Scientist: The target is the protein component of ribonuclease P, a tRNA-processing enzyme, from an Actinomycetota bacterium. Our binder is a nanobody, numbered sequentially rather than by an antibody scheme.

Target: MDVKILVFKGKQEIKFETLKKSSDFIKLNKEGKFIECGNFKLIILKSNQDIGRLRLGYIISKKIGKAVARNRIKRLIKEVFRNLEKENTVSYDILFIAKKSICNLSYPDLKNQITKSVQPILH

Starting design: DVQLVESGGGLVQAGGSLRLSCAASGFPISSSWMYWGRQAPGKGREWVSGINPSSSNTAYASSVKGRFTISRDNAKNTLYLQMNNLKPEDTALYYCVKADLSYDDDTGEFSYDEYWGQGTQVTVSS

Folding the sequences together gives this model.
Amino acid sequence: MDVKILVFKGKQEIKFETLKKSSDFIKLNKEGKFIECGNFKLIILKSNQDIGRLRLGYIISKKIGKAVARNRIKRLIKEVFRNLEKENTVSYDILFIAKKSICNLSYPDLKNQITKSVQPILH
Amino acid sequence: DVQLVESGGGLVQAGGSLRLSCAASGFPISSSWMYWGRQAPGKGREWVSGINPSSSNTAYASSVKGRFTISRDNAKNTLYLQMNNLKPEDTALYYCVKADLSYDDDTGEFSYDEYWGQGTQVTVSS
Repeated sequence: MDVKILVFKGKQEIKFETLKKSSDFIKLNKEGKFIECGNFKLIILKSNQDIGRLRLGYIISKKIGKAVARNRIKRLIKEVFRNLEKENTVSYDILFIAKKSICNLSYPDLKNQITKSVQPILH
Repeated sequence: DVQLVESGGGLVQAGGSLRLSCAASGFPISSSWMYWGRQAPGKGREWVSGINPSSSNTAYASSVKGRFTISRDNAKNTLYLQMNNLKPEDTALYYCVKADLSYDDDTGEFSYDEYWGQGTQVTVSS
């Protein structure tokens, strides 16, 4: 099930969508930028085809923990990405790959790490 | 079957250079995320450098940026790591890694798996 979330950042509305098309995956997989972030990995593809859109996919495997822990991580990731500042004229596809160590992070630490890793790219 | 065979390690003096190779078989490296990892004595595994399938993006750990260069030769199905200005802290067992990213159209789910080679030892003496 795809979830569309409107993200409000600064003075303009930013659309937040779930990655769901095979063509989007193929391009992300082939051309994306890999970022190693210690407690997670990111694959990011910048697109000039759509305005003000950020699409998020995430991998939070069962190996990371029980359903409660995984659901907490999903909620925190979505909340952090929902509040990121980005340019309205550029769209991004982002795949977030959680490592088991992410469970050891508080929300402020997770927010800081994601922001530091992603914000410079979204400028 | 996926096989990754690293070579090119050895003993080198600080400031020296080595070029690691990873011969891949069972899949085309042009279709995969590939990266180098390393494990220093008594330490956990550390990501070193990665390259996407199209070779349009490379990334490096801050400790090696500017000194190491990742590349691939799709015709030879081989991944490379050029290591310059080596330091004693670069001493580690170096691994070639295939990172599989997949997407299931029916479920809409992404998955991520890694395949690690046996490693090649790099030892940097002062």

What is the site like?

Colleague: It spans a target helix carrying Phe25, Asn29, Lys30 and Glu31, and strands carrying Phe34, Lys41, Ile43, Ile59, Leu95 and Ile97. The structures and binding effects are all computed, so they are plausible estimates, not measurements.

Scientist: What do W33F and N57S do to the binder?

Colleague: They are predicted to improve binding. In CDR1, Phe33 gives up tryptophan's hydrogen bonds to target Asn29 but still lies against target Asn29, Gly32, Phe34 and Ile43. In CDR2, Ser57 loses a hydrogen bond to the target's Glu31 backbone. Perhaps the smaller ring fits better, though either change could be responsible. This becomes the best design so far.

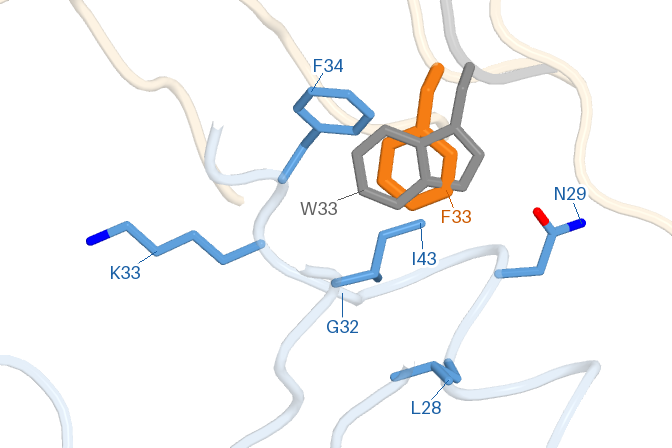
W33F near target Asn29, Gly32, Phe34 and Ile43, with the old side chain gray, the new one orange and target residues blue. The close-ups each come from a single predicted structure, whose polar contacts are dashed; the discussion ignores those that don't recur across predictions.

Scientist: On top of that, what about Y35D, S54L, S57G and Y112N?

Colleague: Predicted binding is greatly reduced, with no reliable placement of the nanobody. Tyr112 in CDR3 normally rests against target Phe34, Lys41, Ile59 and Ile97. Small, polar asparagine may cover that largely hydrophobic surface poorly, but the other changes could also contribute.

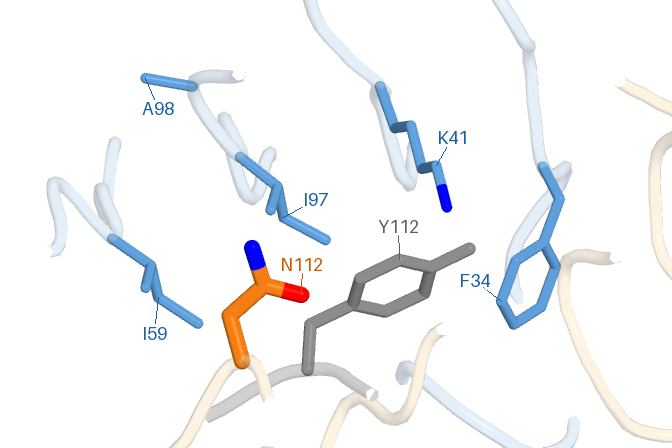
Y112N with target Phe34, Lys41, Ile59 and Ile97.

Scientist: And I29V with S54A?

Colleague: Predicted binding is essentially unchanged, so neither is kept. Binder position 29 makes no lasting contact either way. Ala54 preserves the backbone-to-backbone hydrogen bond with target Lys30, while hydrogen bonds from binder Ser54 and Ser56 to target Glu31 disappear, apparently at little cost.

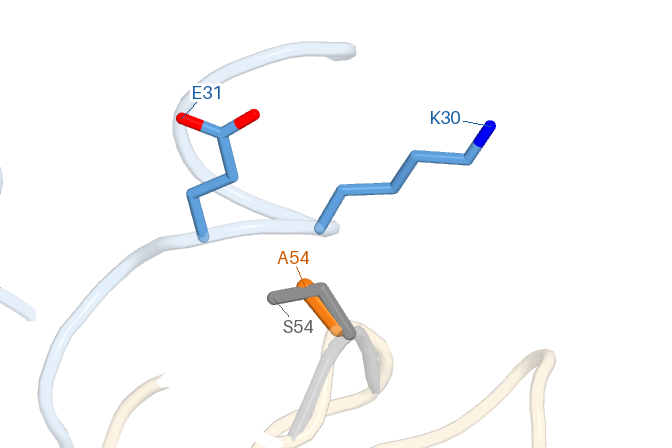
S54A beside target Lys30 and Glu31.

Scientist: Suppose S54A comes with S32A instead?

Colleague: Again, predicted binding holds about level, and the best design so far stays. Neither residue at binder position 32 engages the target consistently. Ala54 sits against target Lys30 and Glu31, reinforcing the idea that serine's hydroxyl is dispensable.

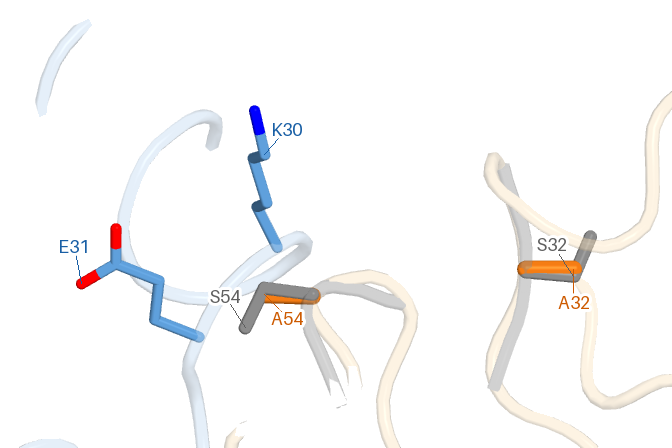
S54A and S32A, shown with target Lys30 and Glu31.

Scientist: How do S54K and L101R fare?

Colleague: They are predicted to impair binding severely, and no trustworthy complex emerges. Leu101 in CDR3 nestles among target Phe25, Asn29, Ile43 and Leu95, where burying a charge would probably be costly. Lys54 might also be repelled by target Lys30.

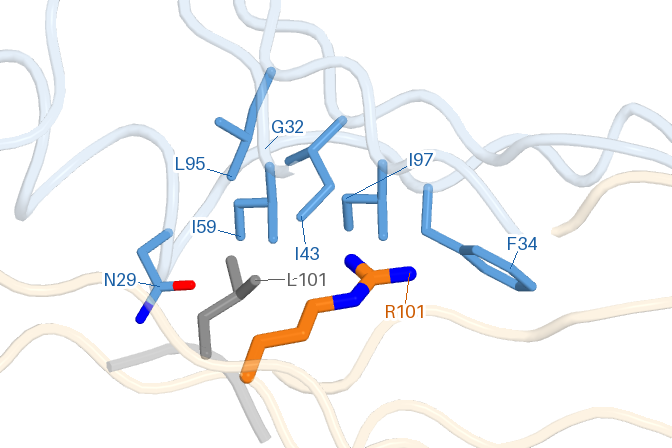
L101R among target Asn29, Phe34, Ile43 and Leu95.

Scientist: What happens with S54W and S111M?

Colleague: Predicted binding falls sharply. Trp54 touches target Lys30, but the hydrogen bonds at that position vanish, as do those from binder Asn52 and Ser56 to target Glu31. Met111, like serine, only grazes target Ile59. The likelier culprit is tryptophan's bulk pushing CDR2 off the helix.

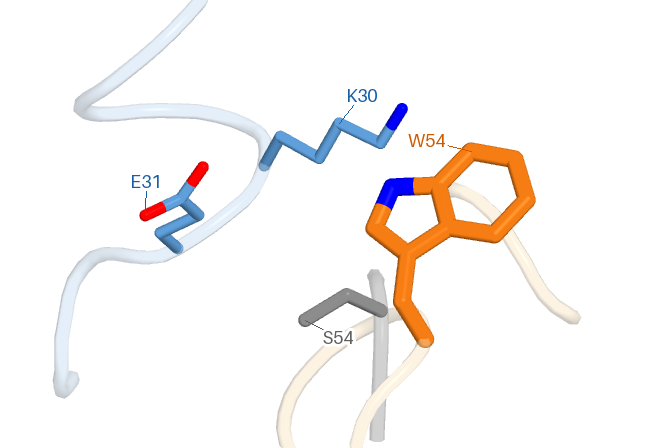
S54W next to target Lys30 and Glu31.

Scientist: Take N52L, S54A, S56A and S57A, all in CDR2.

Colleague: That mutant is predicted to impair binding greatly and has no dependable binding arrangement. Asn52 hydrogen-bonds to the backbone of target Glu31 and Gly32, which leucine's side chain cannot do. Since S54A and the loss of Ser56's bond seem tolerable in earlier mutants, N52L is the main suspect.

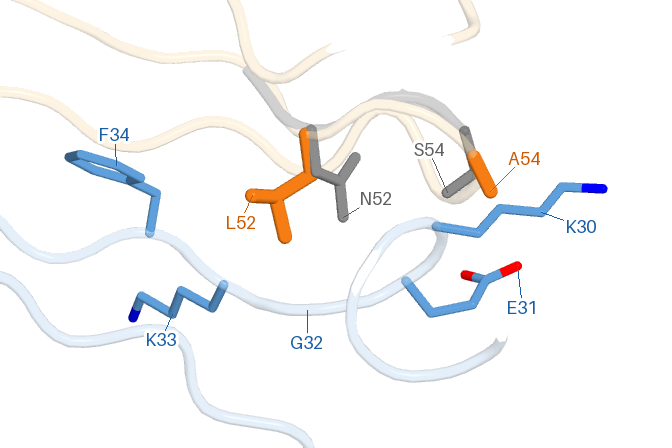
N52L and S54A, overlaid on the earlier design's pose, with target Lys30, Glu31 and Gly32.

Scientist: What about Y35L and D105K?

Colleague: Predicted binding is improved, and both carry forward. Binder Tyr35 only brushes target Phe34 and Lys41, whereas Leu35 settles against Phe34. In CDR3, Asp105 skims target Ser22 and Lys105 has no regular partner. The added hydrophobic contact is the more plausible explanation, though it isn't tested alone.

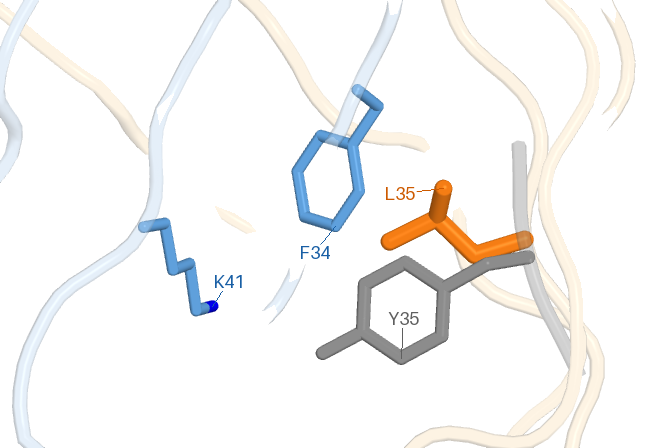
Y35L with target Phe34 and Lys41.

Scientist: How about S31T, S56N, S102D and Y112F?

Colleague: Together they are predicted to impair binding heavily, leaving the docking uncertain. Phe112 lacks the hydroxyl that can bond to target Lys41, Asp102 would put a charge near target Phe25, and Asn56 replaces a partner of target Glu31. Binder Ser31 has no persistent contact to lose. Which change matters most is unclear.

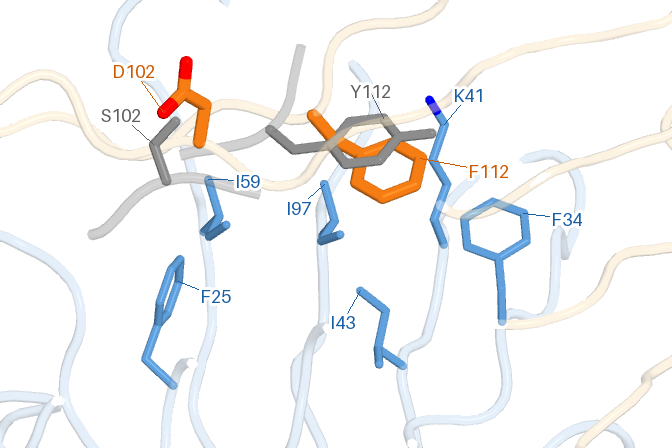
Y112F and S102D, with target Phe25, Phe34, Lys41 and Ile97.

Scientist: And S54A, S55G, K105D and F110V?

Colleague: These are predicted to improve binding, giving a new best design so far. Val110 in CDR3 keeps target Phe25 and Ile59 but lacks phenylalanine's reach to Leu19 and Leu95. Ala54 retains its backbone bond to target Lys30, while Gly55 and the restored Asp105 hold no stable contacts. Framework Trp47 gains target Ile35, although binder Glu114 approaches the like-charged target Glu36. The nanobody may seat slightly differently, but the contacts don't clearly explain the gain.

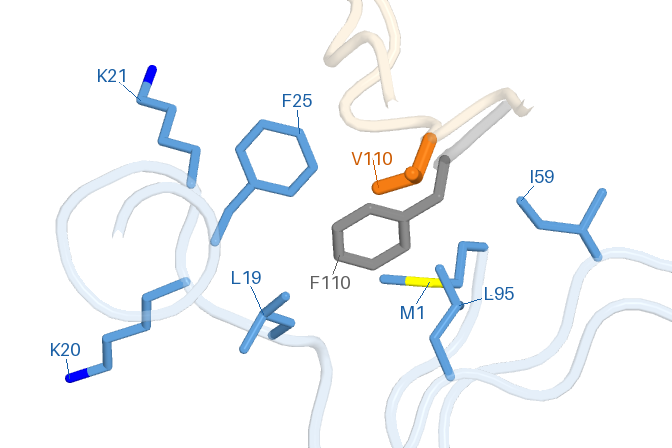
F110V with target Leu19, Phe25, Ile59 and Leu95.

Scientist: From there, what do P53R and V110F do?

Colleague: Predicted binding is reduced. Phe110 regains target Leu19 and Leu95, while binder Trp47 loses target Ile35. Arg53 adds target Asn29 to proline's contact with Lys30, but brings a positive charge near that lysine and may loosen CDR2. Either change could account for the drop despite the added contacts.

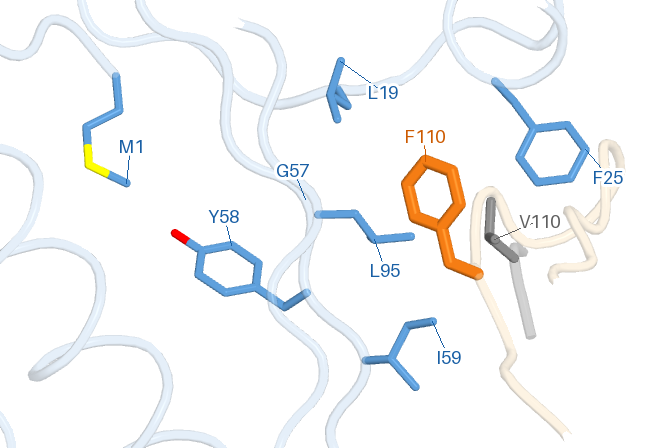
V110F with target Leu19, Phe25, Ile59 and Leu95.

Scientist: What if P53R is paired with F33Y?

Colleague: Then predicted binding is much reduced. Binder Tyr33 keeps phenylalanine's contacts and adds hydrogen bonds to the backbone of target Leu28, Asn29 and Gly32. Arg53 bonds backbone to backbone with target Lys30. These contacts don't explain the loss, though burying a hydroxyl or removing proline's rigidity might cost more than the bonds repay.

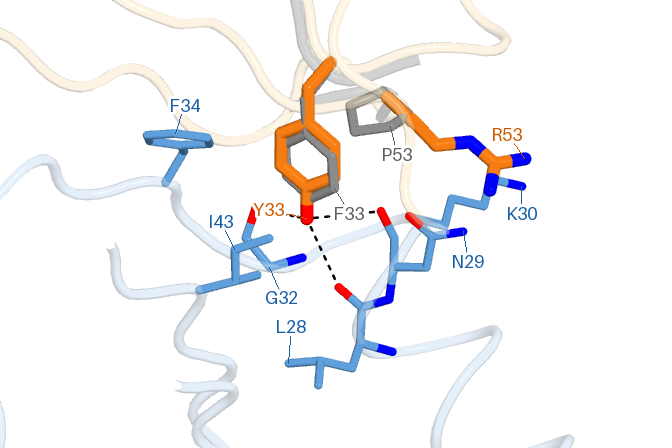
F33Y and P53R near target Leu28, Asn29, Lys30 and Gly32.

Scientist: What comes of F33D, L35Y, T58I and Y103F?

Colleague: They are predicted to impair binding drastically, with no credible fit to the target. Asp33 would replace a ring with a charge beside target Phe34 and Ile43, probably the largest problem. Tyr35 undoes the earlier leucine. Binder Thr58 hardly meets target Lys33, and Phe103 retains the ring that Tyr103 lays against target Lys21 and Phe25.

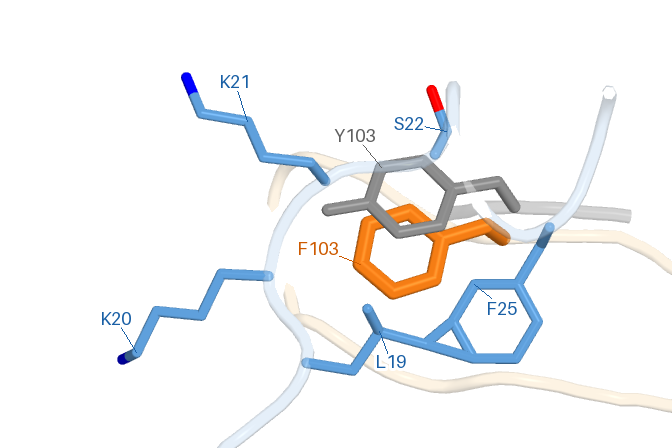
Y103F with target Lys20, Lys21, Ser22 and Phe25.

Scientist: And L101Y with S111K?

Colleague: Predicted binding drops steeply. Tyr101 keeps target Phe25 and Asn29 and reaches Ile97, but loses Ile43 and Leu95. Binder Tyr112 also leaves target Phe34, and Lys111 lacks serine's faint contact with target Ile59. The pocket may suit leucine's shape better than a long, polar-tipped ring, although S111K could share the blame.

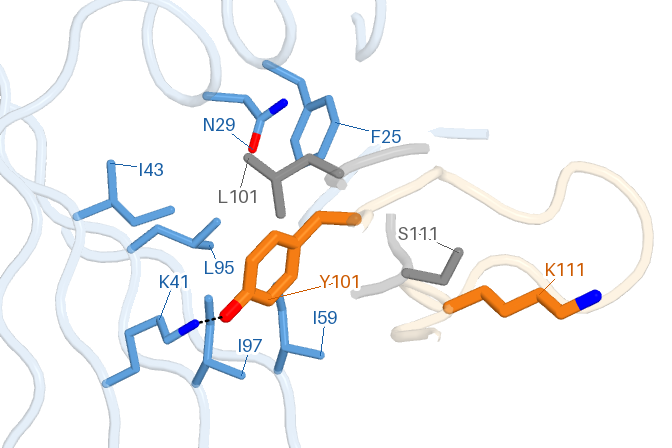
L101Y and S111K, with target Phe25, Ile43, Leu95 and Ile97.

Scientist: What about A54F, S57T, Y103H and Y112F?

Colleague: Predicted binding is greatly reduced. His103 trades target Lys21 and Phe25 for Lys20, possibly uncovering part of the hydrophobic surface. Phe54 and Thr57 keep their predecessors' contacts, and Phe112 adds target Ile43 to Phe34, Lys41 and Ile97. The contacts single out no cause, but every mutant with a large residue at binder position 54, or without Tyr112, fares badly.

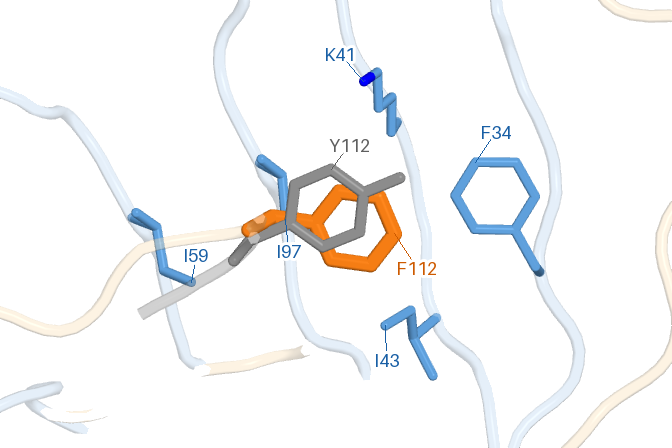
Y112F with target Phe34, Lys41, Ile43 and Ile97.

Scientist: Which design is best overall?

Colleague: The one carrying W33F, Y35L, S54A, S55G, N57S and F110V. Its predicted binding is greatly improved over the start, and its interface is modelled confidently.

Final design: DVQLVESGGGLVQAGGSLRLSCAASGFPISSSFMLWGRQAPGKGREWVSGINPAGSSTAYASSVKGRFTISRDNAKNTLYLQMNNLKPEDTALYYCVKADLSYDDDTGEVSYDEYWGQGTQVTVSS

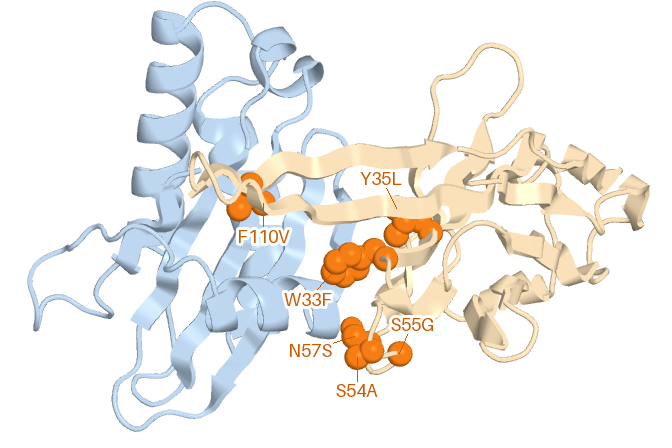
The final complex, with the target pale blue, the binder pale orange and side chains that differ from the start as orange spheres.

Scientist: So what does this target want from a binder?

Colleague: The predictions favor well-fitted hydrophobic side chains at the center. Binder Phe33, Leu35 and Trp47 surround target Phe34, and Leu101 meets target Phe25, Ile43 and Leu95. Binder Tyr103 and Val110 cover target Phe25, while Tyr112 lies against target Phe34, Lys41 and Ile97. Binder Glu114 forms a salt bridge with that lysine.

At the helix end, they favor a compact CDR2: Asn52 bonding to the backbone of target Glu31 and Gly32, Pro53 against target Lys30, and alanine or serine at 54.

They disfavor charges or tyrosine at binder positions 33 and 101, arginine at 53, bulk at 54, and replacing Asn52, Tyr103 or Tyr112. Because changes always come in groups, these preferences are inferences, and extra contacts alone don't guarantee better predicted binding.